Substitutions in a minibinder against a phospholipase

The starting design was a 75-residue minibinder, modelled with its first strand paired against a strand of the phospholipase target. All structures and binding outcomes here were computed, and none was tested by experiment.

Target sequence: MEESQSFFERVHSEPVVLEIGGEVGALVLYTGPELRGKEIEVSPVHEPQRRTHTAVLERHFNGKQLFAAVFAALPAGVYTLWNLDGQAAGTVAIKGGCVNEVDWRQPRQASTGH

Starting design: PKVILDFYGEYTIFIIVQGGQVVVIVKDSDNLSKEVRKTLDKNDPNFRRQLREFLSQSAGMPDVDVEILLELILN

The predicted pose of the binder on its target:
Amino acid sequence: MEESQSFFERVHSEPVVLEIGGEVGALVLYTGPELRGKEIEVSPVHEPQRRTHTAVLERHFNGKQLFAAVFAALPAGVYTLWNLDGQAAGTVAIKGGCVNEVDWRQPRQASTGH
Amino acid sequence: PKVILDFYGEYTIFIIVQGGQVVVIVKDSDNLSKEVRKTLDKNDPNFRRQLREFLSQSAGMPDVDVEILLELILN
Repeated sequence: MEESQSFFERVHSEPVVLEIGGEVGALVLYTGPELRGKEIEVSPVHEPQRRTHTAVLERHFNGKQLFAAVFAALPAGVYTLWNLDGQAAGTVAIKGGCVNEVDWRQPRQASTGH
Repeated sequence: PKVILDFYGEYTIFIIVQGGQVVVIVKDSDNLSKEVRKTLDKNDPNFRRQLREFLSQSAGMPDVDVEILLELILN
């Protein structure tokens, strides 16, 4: 029987494996709580009708909350991020073989990729 | 490369596996510019100990949670 006083509780928070490389990257979009459960759309800047979407998921840990949408596999390129009103809310360059990050909680940040 | 993303406590953790190289990046989720990282060799006999030590020190991660990540890295 194993007992640990420092056990962290993971609610809906399991590691995600991203199979990226070459010309495929991933995007992590951090949001505030106002977007909880909403679908975020992105599209290549030259193909605004070619939408990919995913939901903003809430992660709980020790009474703390984090909201993020994870696009697990996007072809490399520059993407428009769409807000819920259907207006362009910014762009992000997706580099193949990298995890790219956008933080909507803060003034726009350049993604360094991982 | 295989990338493992783990939202763990106040940290966002990226583990990048390419060949035998494993790069572990631990970021403060509330300040993404604050990060620590370590590069490990998964073929090193000490790899598992090195990973446990780094994640314990950087994210407070107990060994039981590190084992979940080890399964994903090595399989």

Residues below belong to the binder unless marked as the target's. On strand 1, V3 and L5 made backbone hydrogen bonds to target L18 and V16, while F7 nestled among target V28, R59, L66, A68 and V70. F14 on strand 2 covered target V99 and E101, and helix 2 rested on target P15 and V17. E10, K27 and D30 formed salt bridges with target K64, E101 and R105, respectively. This design served as the first lead.

Step 1. L32->K and A59->M made predicted binding weaker. Loop residue L32 had lain against target Y30 and D103, and lysine traded that packing for a salt bridge with target E101. Position 59 in helix 1 had no lasting target contact in either form. The new charge pair may not have repaid the lost cover over the tyrosine ring, although the two substitutions were not separated. Neither was kept.

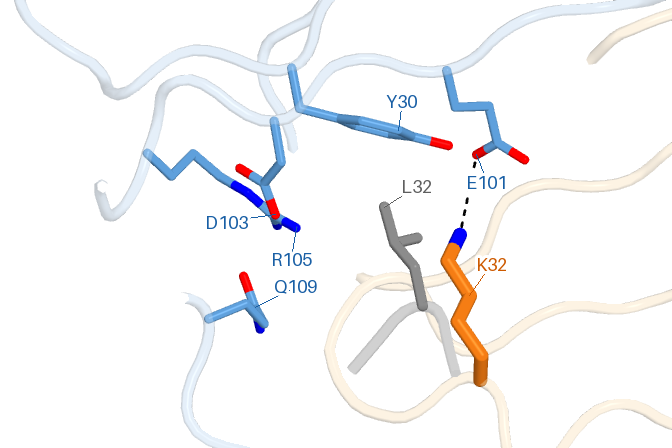
L32->K beside target Y30, E101 and D103, with the old side chain in gray, the new one in orange and target residues in blue. Dashes in these pictures mark polar contacts in a single prediction; the text goes by what most predictions agree on, which may be fewer bonds.

Step 2. With I4->L and G9->L, the design was much less likely to bind, by the model. On strand 1, L4 settled against target V17, which isoleucine had only grazed, while loop position 9 still just brushed target F61. Elsewhere, L72 left target V17 and E10 lost its bridge to target K64. The loop may have needed glycine's backbone freedom, or the strand may have preferred a beta-branched residue. The starting design remained the current lead.

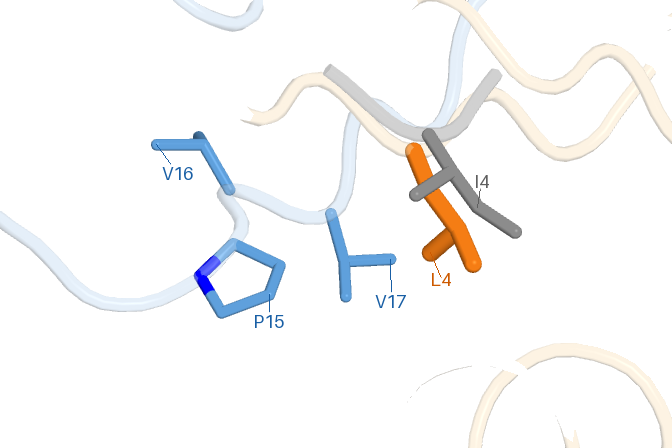
I4->L with target P15, V16 and V17.

Step 3. Predicted binding fell sharply with I4->M and E10->K. Methionine, like isoleucine, only skimmed target P15, V16 and V17. The charge reversal in the loop removed the salt bridge to target K64, and D30 also lost its bridge to target R105. Placing one lysine near another was plausibly unfavorable, but the contacts did not single out a cause. The pair was dropped.

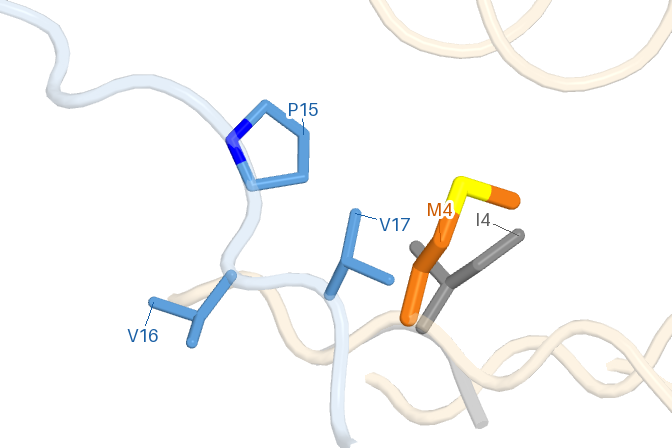
I4->M next to target P15, V16 and V17.

Step 4. L5->F and L32->V left the design far less likely to bind, by the model, and were discarded. L5 had touched target L18 and V70 from the paired strand, and L32 had covered target Y30. The variant could not be placed reliably, so crowding by the ring and the shorter reach of valine were only possible explanations.

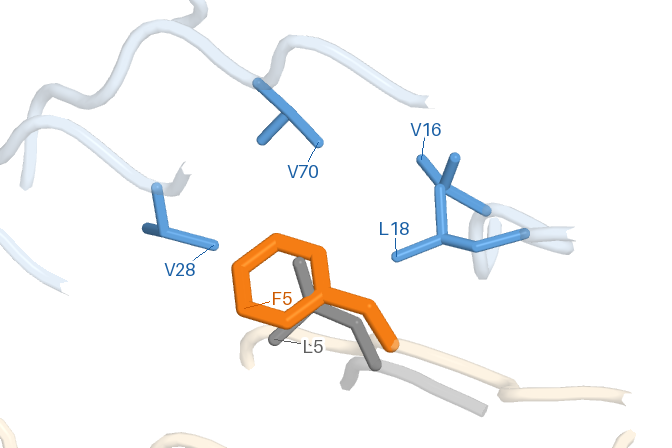
L5->F among target V16, L18, V28 and V70.

Step 5. F14->P and I16->V, both on strand 2, weakened predicted binding. Proline scarcely reached target V99 and gave up the packing against target E101, while position 16 had no steady contact before or after. The binder shifted, and F7 lost touch with target A68. Proline lacks both the ring's broad surface and a backbone NH for sheet pairing, which made it the likelier culprit. The current lead stood.

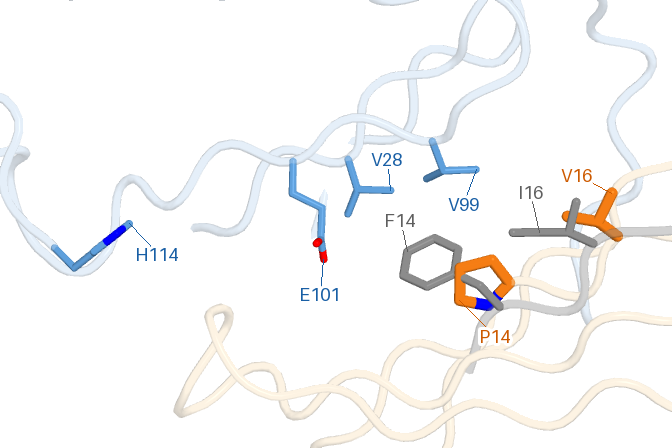
F14->P and I16->V with target V28, V99, E101 and H114.

Step 6. After I4->S and E10->M, predicted binding was much weaker. No trustworthy pose emerged. I4 had been at the margin of the interface, so serine may have mattered by supporting the strand less well, and methionine could not offer E10's charge to target K64. Both were set aside.

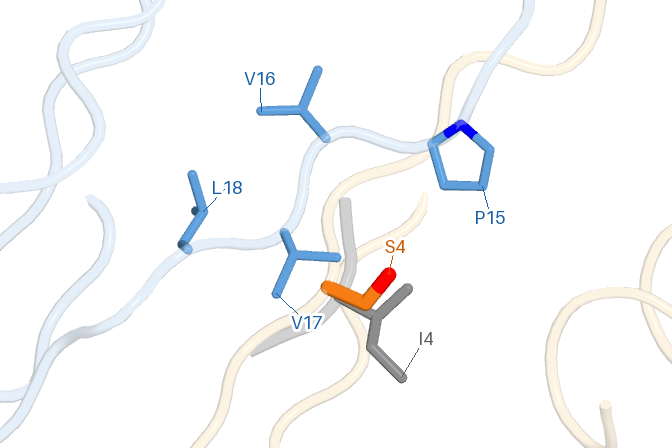
I4->S near target P15, V16, V17 and L18.

Step 7. The model rated F7->D with G9->F far less likely to bind, and the pair was rejected. F7 had filled a largely hydrophobic site including target V28, L66, A68 and V70, whereas G9 had hardly met target F61. The variant's placement was uncertain. A carboxylate would probably be costly to bury in that site, and a bulky residue at position 9 may also have strained the loop.

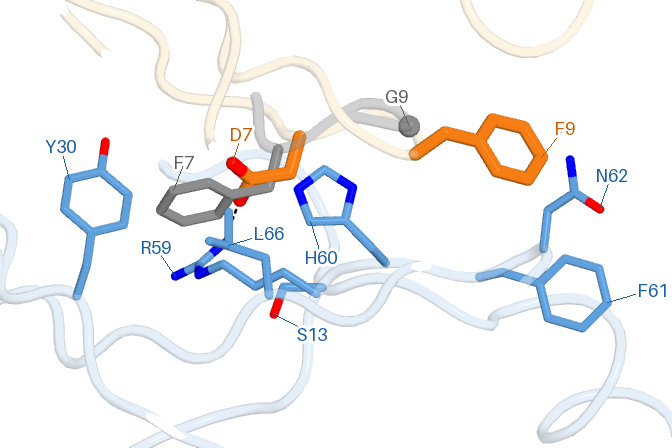
F7->D and G9->F with target Y30, R59, F61 and L66.

Step 8. D65->A and I68->Y in helix 2 greatly weakened predicted binding. D65 had held no steady target contact, and I68 had leaned on target P15. Tyrosine may have been too large for that spot, but there was no dependable pose in which to check. The current lead was unchanged.

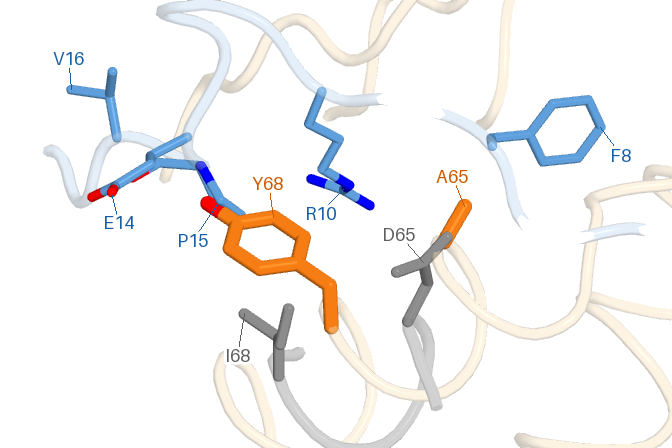
I68->Y and D65->A, laid onto the earlier design's pose, near target E14, P15 and V16.

Step 9. F14->Y together with K27->N made binding much less likely, by the model. F14 had lain over target V99 and E101, while K27 on strand 3 had paired with target E101 and hydrogen-bonded to target H114. The new complex was too uncertain to read. Short, neutral asparagine could not form that salt bridge, and the tyrosine hydroxyl may have been awkward to accommodate. Neither was carried forward.

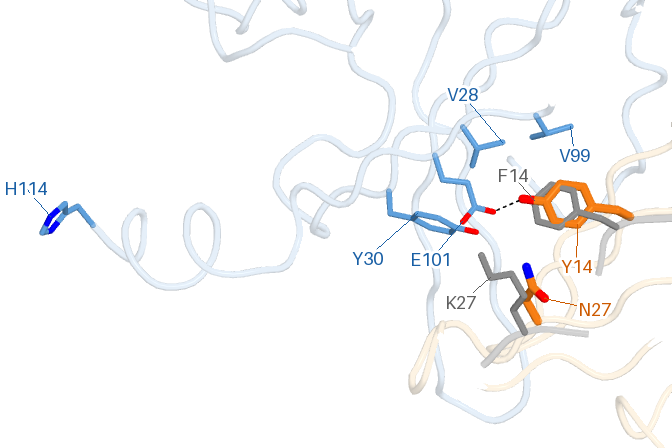
F14->Y and K27->N with target Y30, V99, E101 and H114.

Step 10. P1->M and I16->F made predicted binding stronger. Proline had only grazed the target, but M1 formed a backbone hydrogen bond with target I20 and packed against target I20 and G97, extending the strand pairing. On strand 2, F16 reached target V99, where isoleucine had made no steady contact. Either gain in hydrophobic packing could have helped. E10 lost its bridge to target K64, which suggested that this bridge was dispensable. The variant became the current lead.

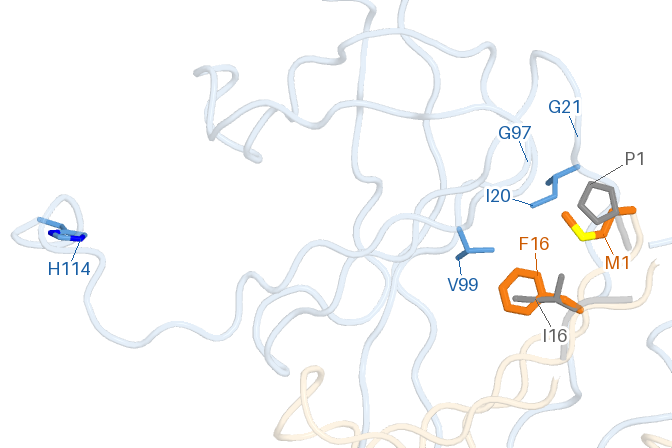
P1->M and I16->F with target I20, G97, V99 and H114.

Step 11. With D6->W and D30->K, the design was far more likely to bind, by the model. On strand 1, tryptophan kept the contact with target P15, added packing against target F61 and hydrogen-bonded to the backbone of target S13. F7 and G9 gained backbone hydrogen bonds to target F61, and D65 packed against it too. Loop residue K30, however, replaced a salt bridge with a like charge near target R105. The closer hold on the target's F61 loop probably outweighed that repulsion, though neither substitution was tried alone. Both entered the current lead.

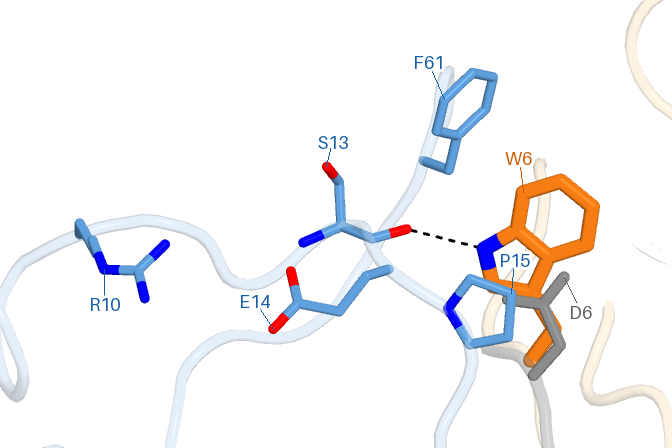
D6->W beside target S13, P15 and F61.

Step 12. Predicted binding dropped steeply with Q18->K and P62->K. Neither position, on strand 2 and in a loop respectively, held a steady target contact before or after, so local contacts did not explain the result. F7 and G9 lost their backbone bonds to target F61, hinting at an indirect effect, even as E10 regained its bridge to target K64. The step 11 design was retained.

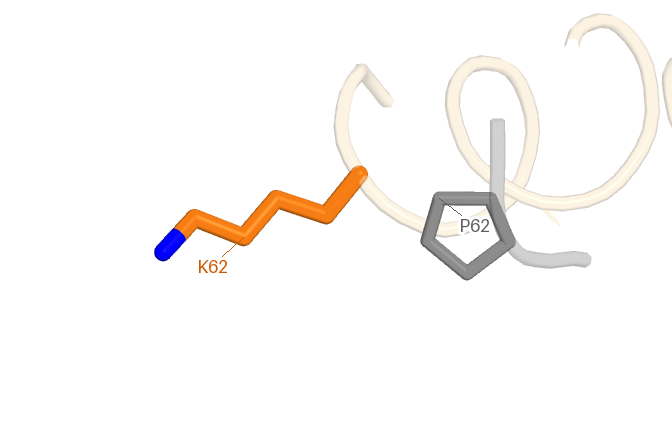
P62->K, with the old binder laid onto the new pose and no target residue close enough to draw.

Step 13. F14->M and R37->N left predicted binding about the same. Methionine preserved the packing against target V99 and E101, though not the contact F14 now had with target H114. On strand 4, R37 had only brushed target H114, and asparagine made no lasting contact. A flexible hydrophobic side chain thus seemed adequate at position 14, but the current lead was not replaced.

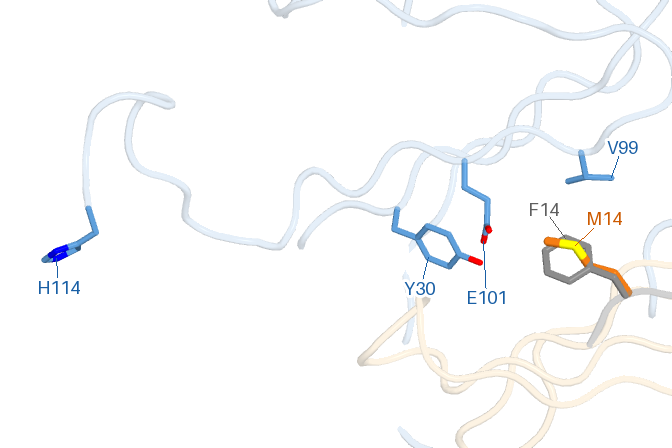
F14->M with target Y30, V99, E101 and H114.

Step 14. V3->F and L72->F gave much weaker predicted binding. Each ring kept its predecessor's partners: target L18, I20 and V99 for position 3, and target P15 and V17 for position 72. M1, however, lost its backbone bond to target I20 and its packing against target I20 and G97. The added bulk may have pried up the start of strand 1. The pair was not adopted.

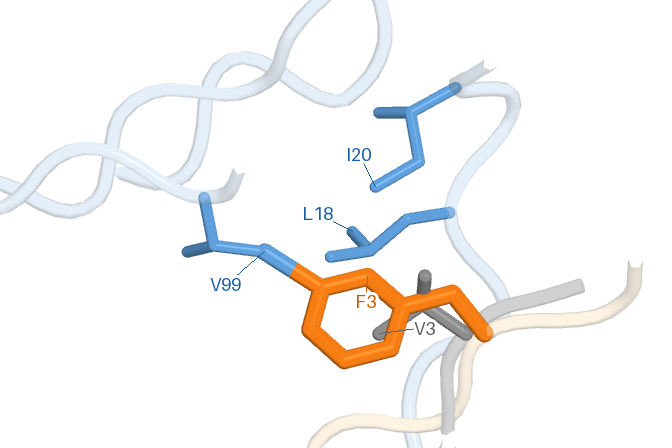
V3->F among target L18, I20 and V99.

Step 15. By the model, L5->E and Y8->R made the design far less likely to bind. E5 kept the backbone bond to target V16 but exchanged packing against target V70 for a salt bridge with target R59. R8 still lay against target F61, as tyrosine had. M1, V3 and W6 each lost some packing, suggesting that a charge in this hydrophobic stretch unsettled the strand. The current lead stayed.

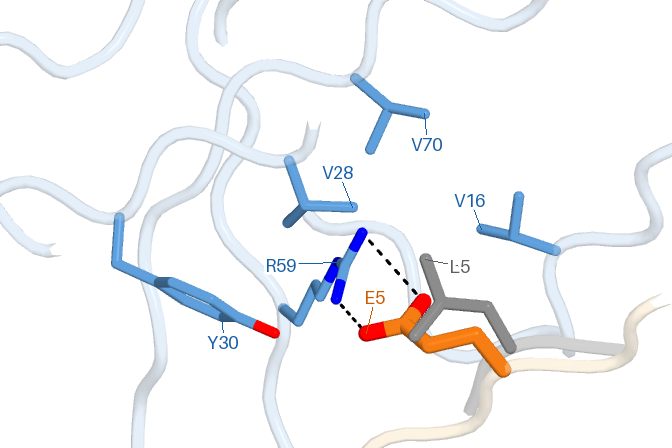
L5->E with target V16, V28, R59 and V70.

Step 16. L5->F with W6->I weakened predicted binding greatly. F5 kept its backbone bond and added packing against target V16 and V28, but V3 lost its packing with target L18, and F7 with target V28, as though the ring crowded its neighbors. I6 retained only target P15, giving up the hydrogen bond to target S13 and the contact with target F61. Either substitution could have been responsible, and neither was kept.

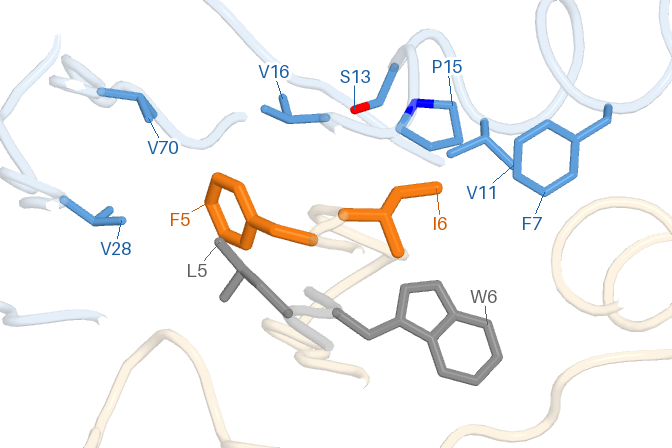
L5->F and W6->I with target S13, P15, V16, V28 and V70.

The best design overall came from step 11 and carried P1->M, D6->W, I16->F and D30->K. Its interface was modelled with confidence, and its predicted binding was far stronger than that of the starting design.

Final design: MKVILWFYGEYTIFIFVQGGQVVVIVKDSKNLSKEVRKTLDKNDPNFRRQLREFLSQSAGMPDVDVEILLELILN

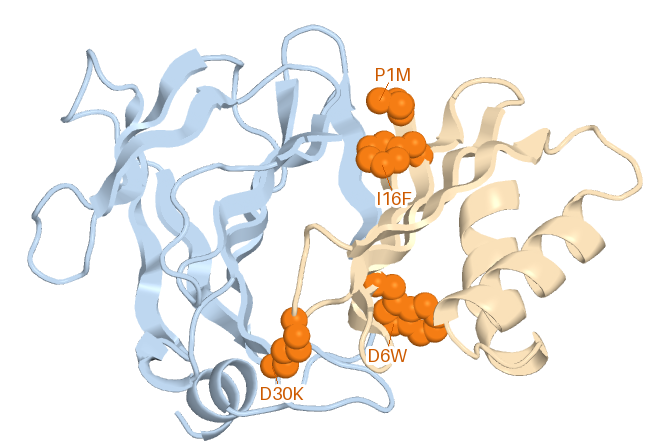
The final complex, with the target in pale blue, the binder in pale orange and side chains that differ from the start as orange spheres.

For this target, the predictions favored a binder strand paired along target V16, L18 and I20, with further backbone bonds to target F61. That strand did best with methionine at position 1, modest aliphatic side chains at 3 and 5, isoleucine at 4, and aromatics at 6 and 7, followed by glycine at 9. They also favored hydrophobic cover over target V99, from phenylalanine or methionine at 14 and phenylalanine at 16, along with lysine at 27 for target E101 and leucine at 32 for target Y30. Because substitutions came in pairs, these individual preferences remained inferences. The predictions argued against acidic residues at 5 or 7, proline in strand 2, and larger rings in place of the aliphatic residues at 3, 5, 68 or 72. Salt bridges to target K64 and R105 appeared expendable, and new ones did not make up for lost packing or backbone pairing.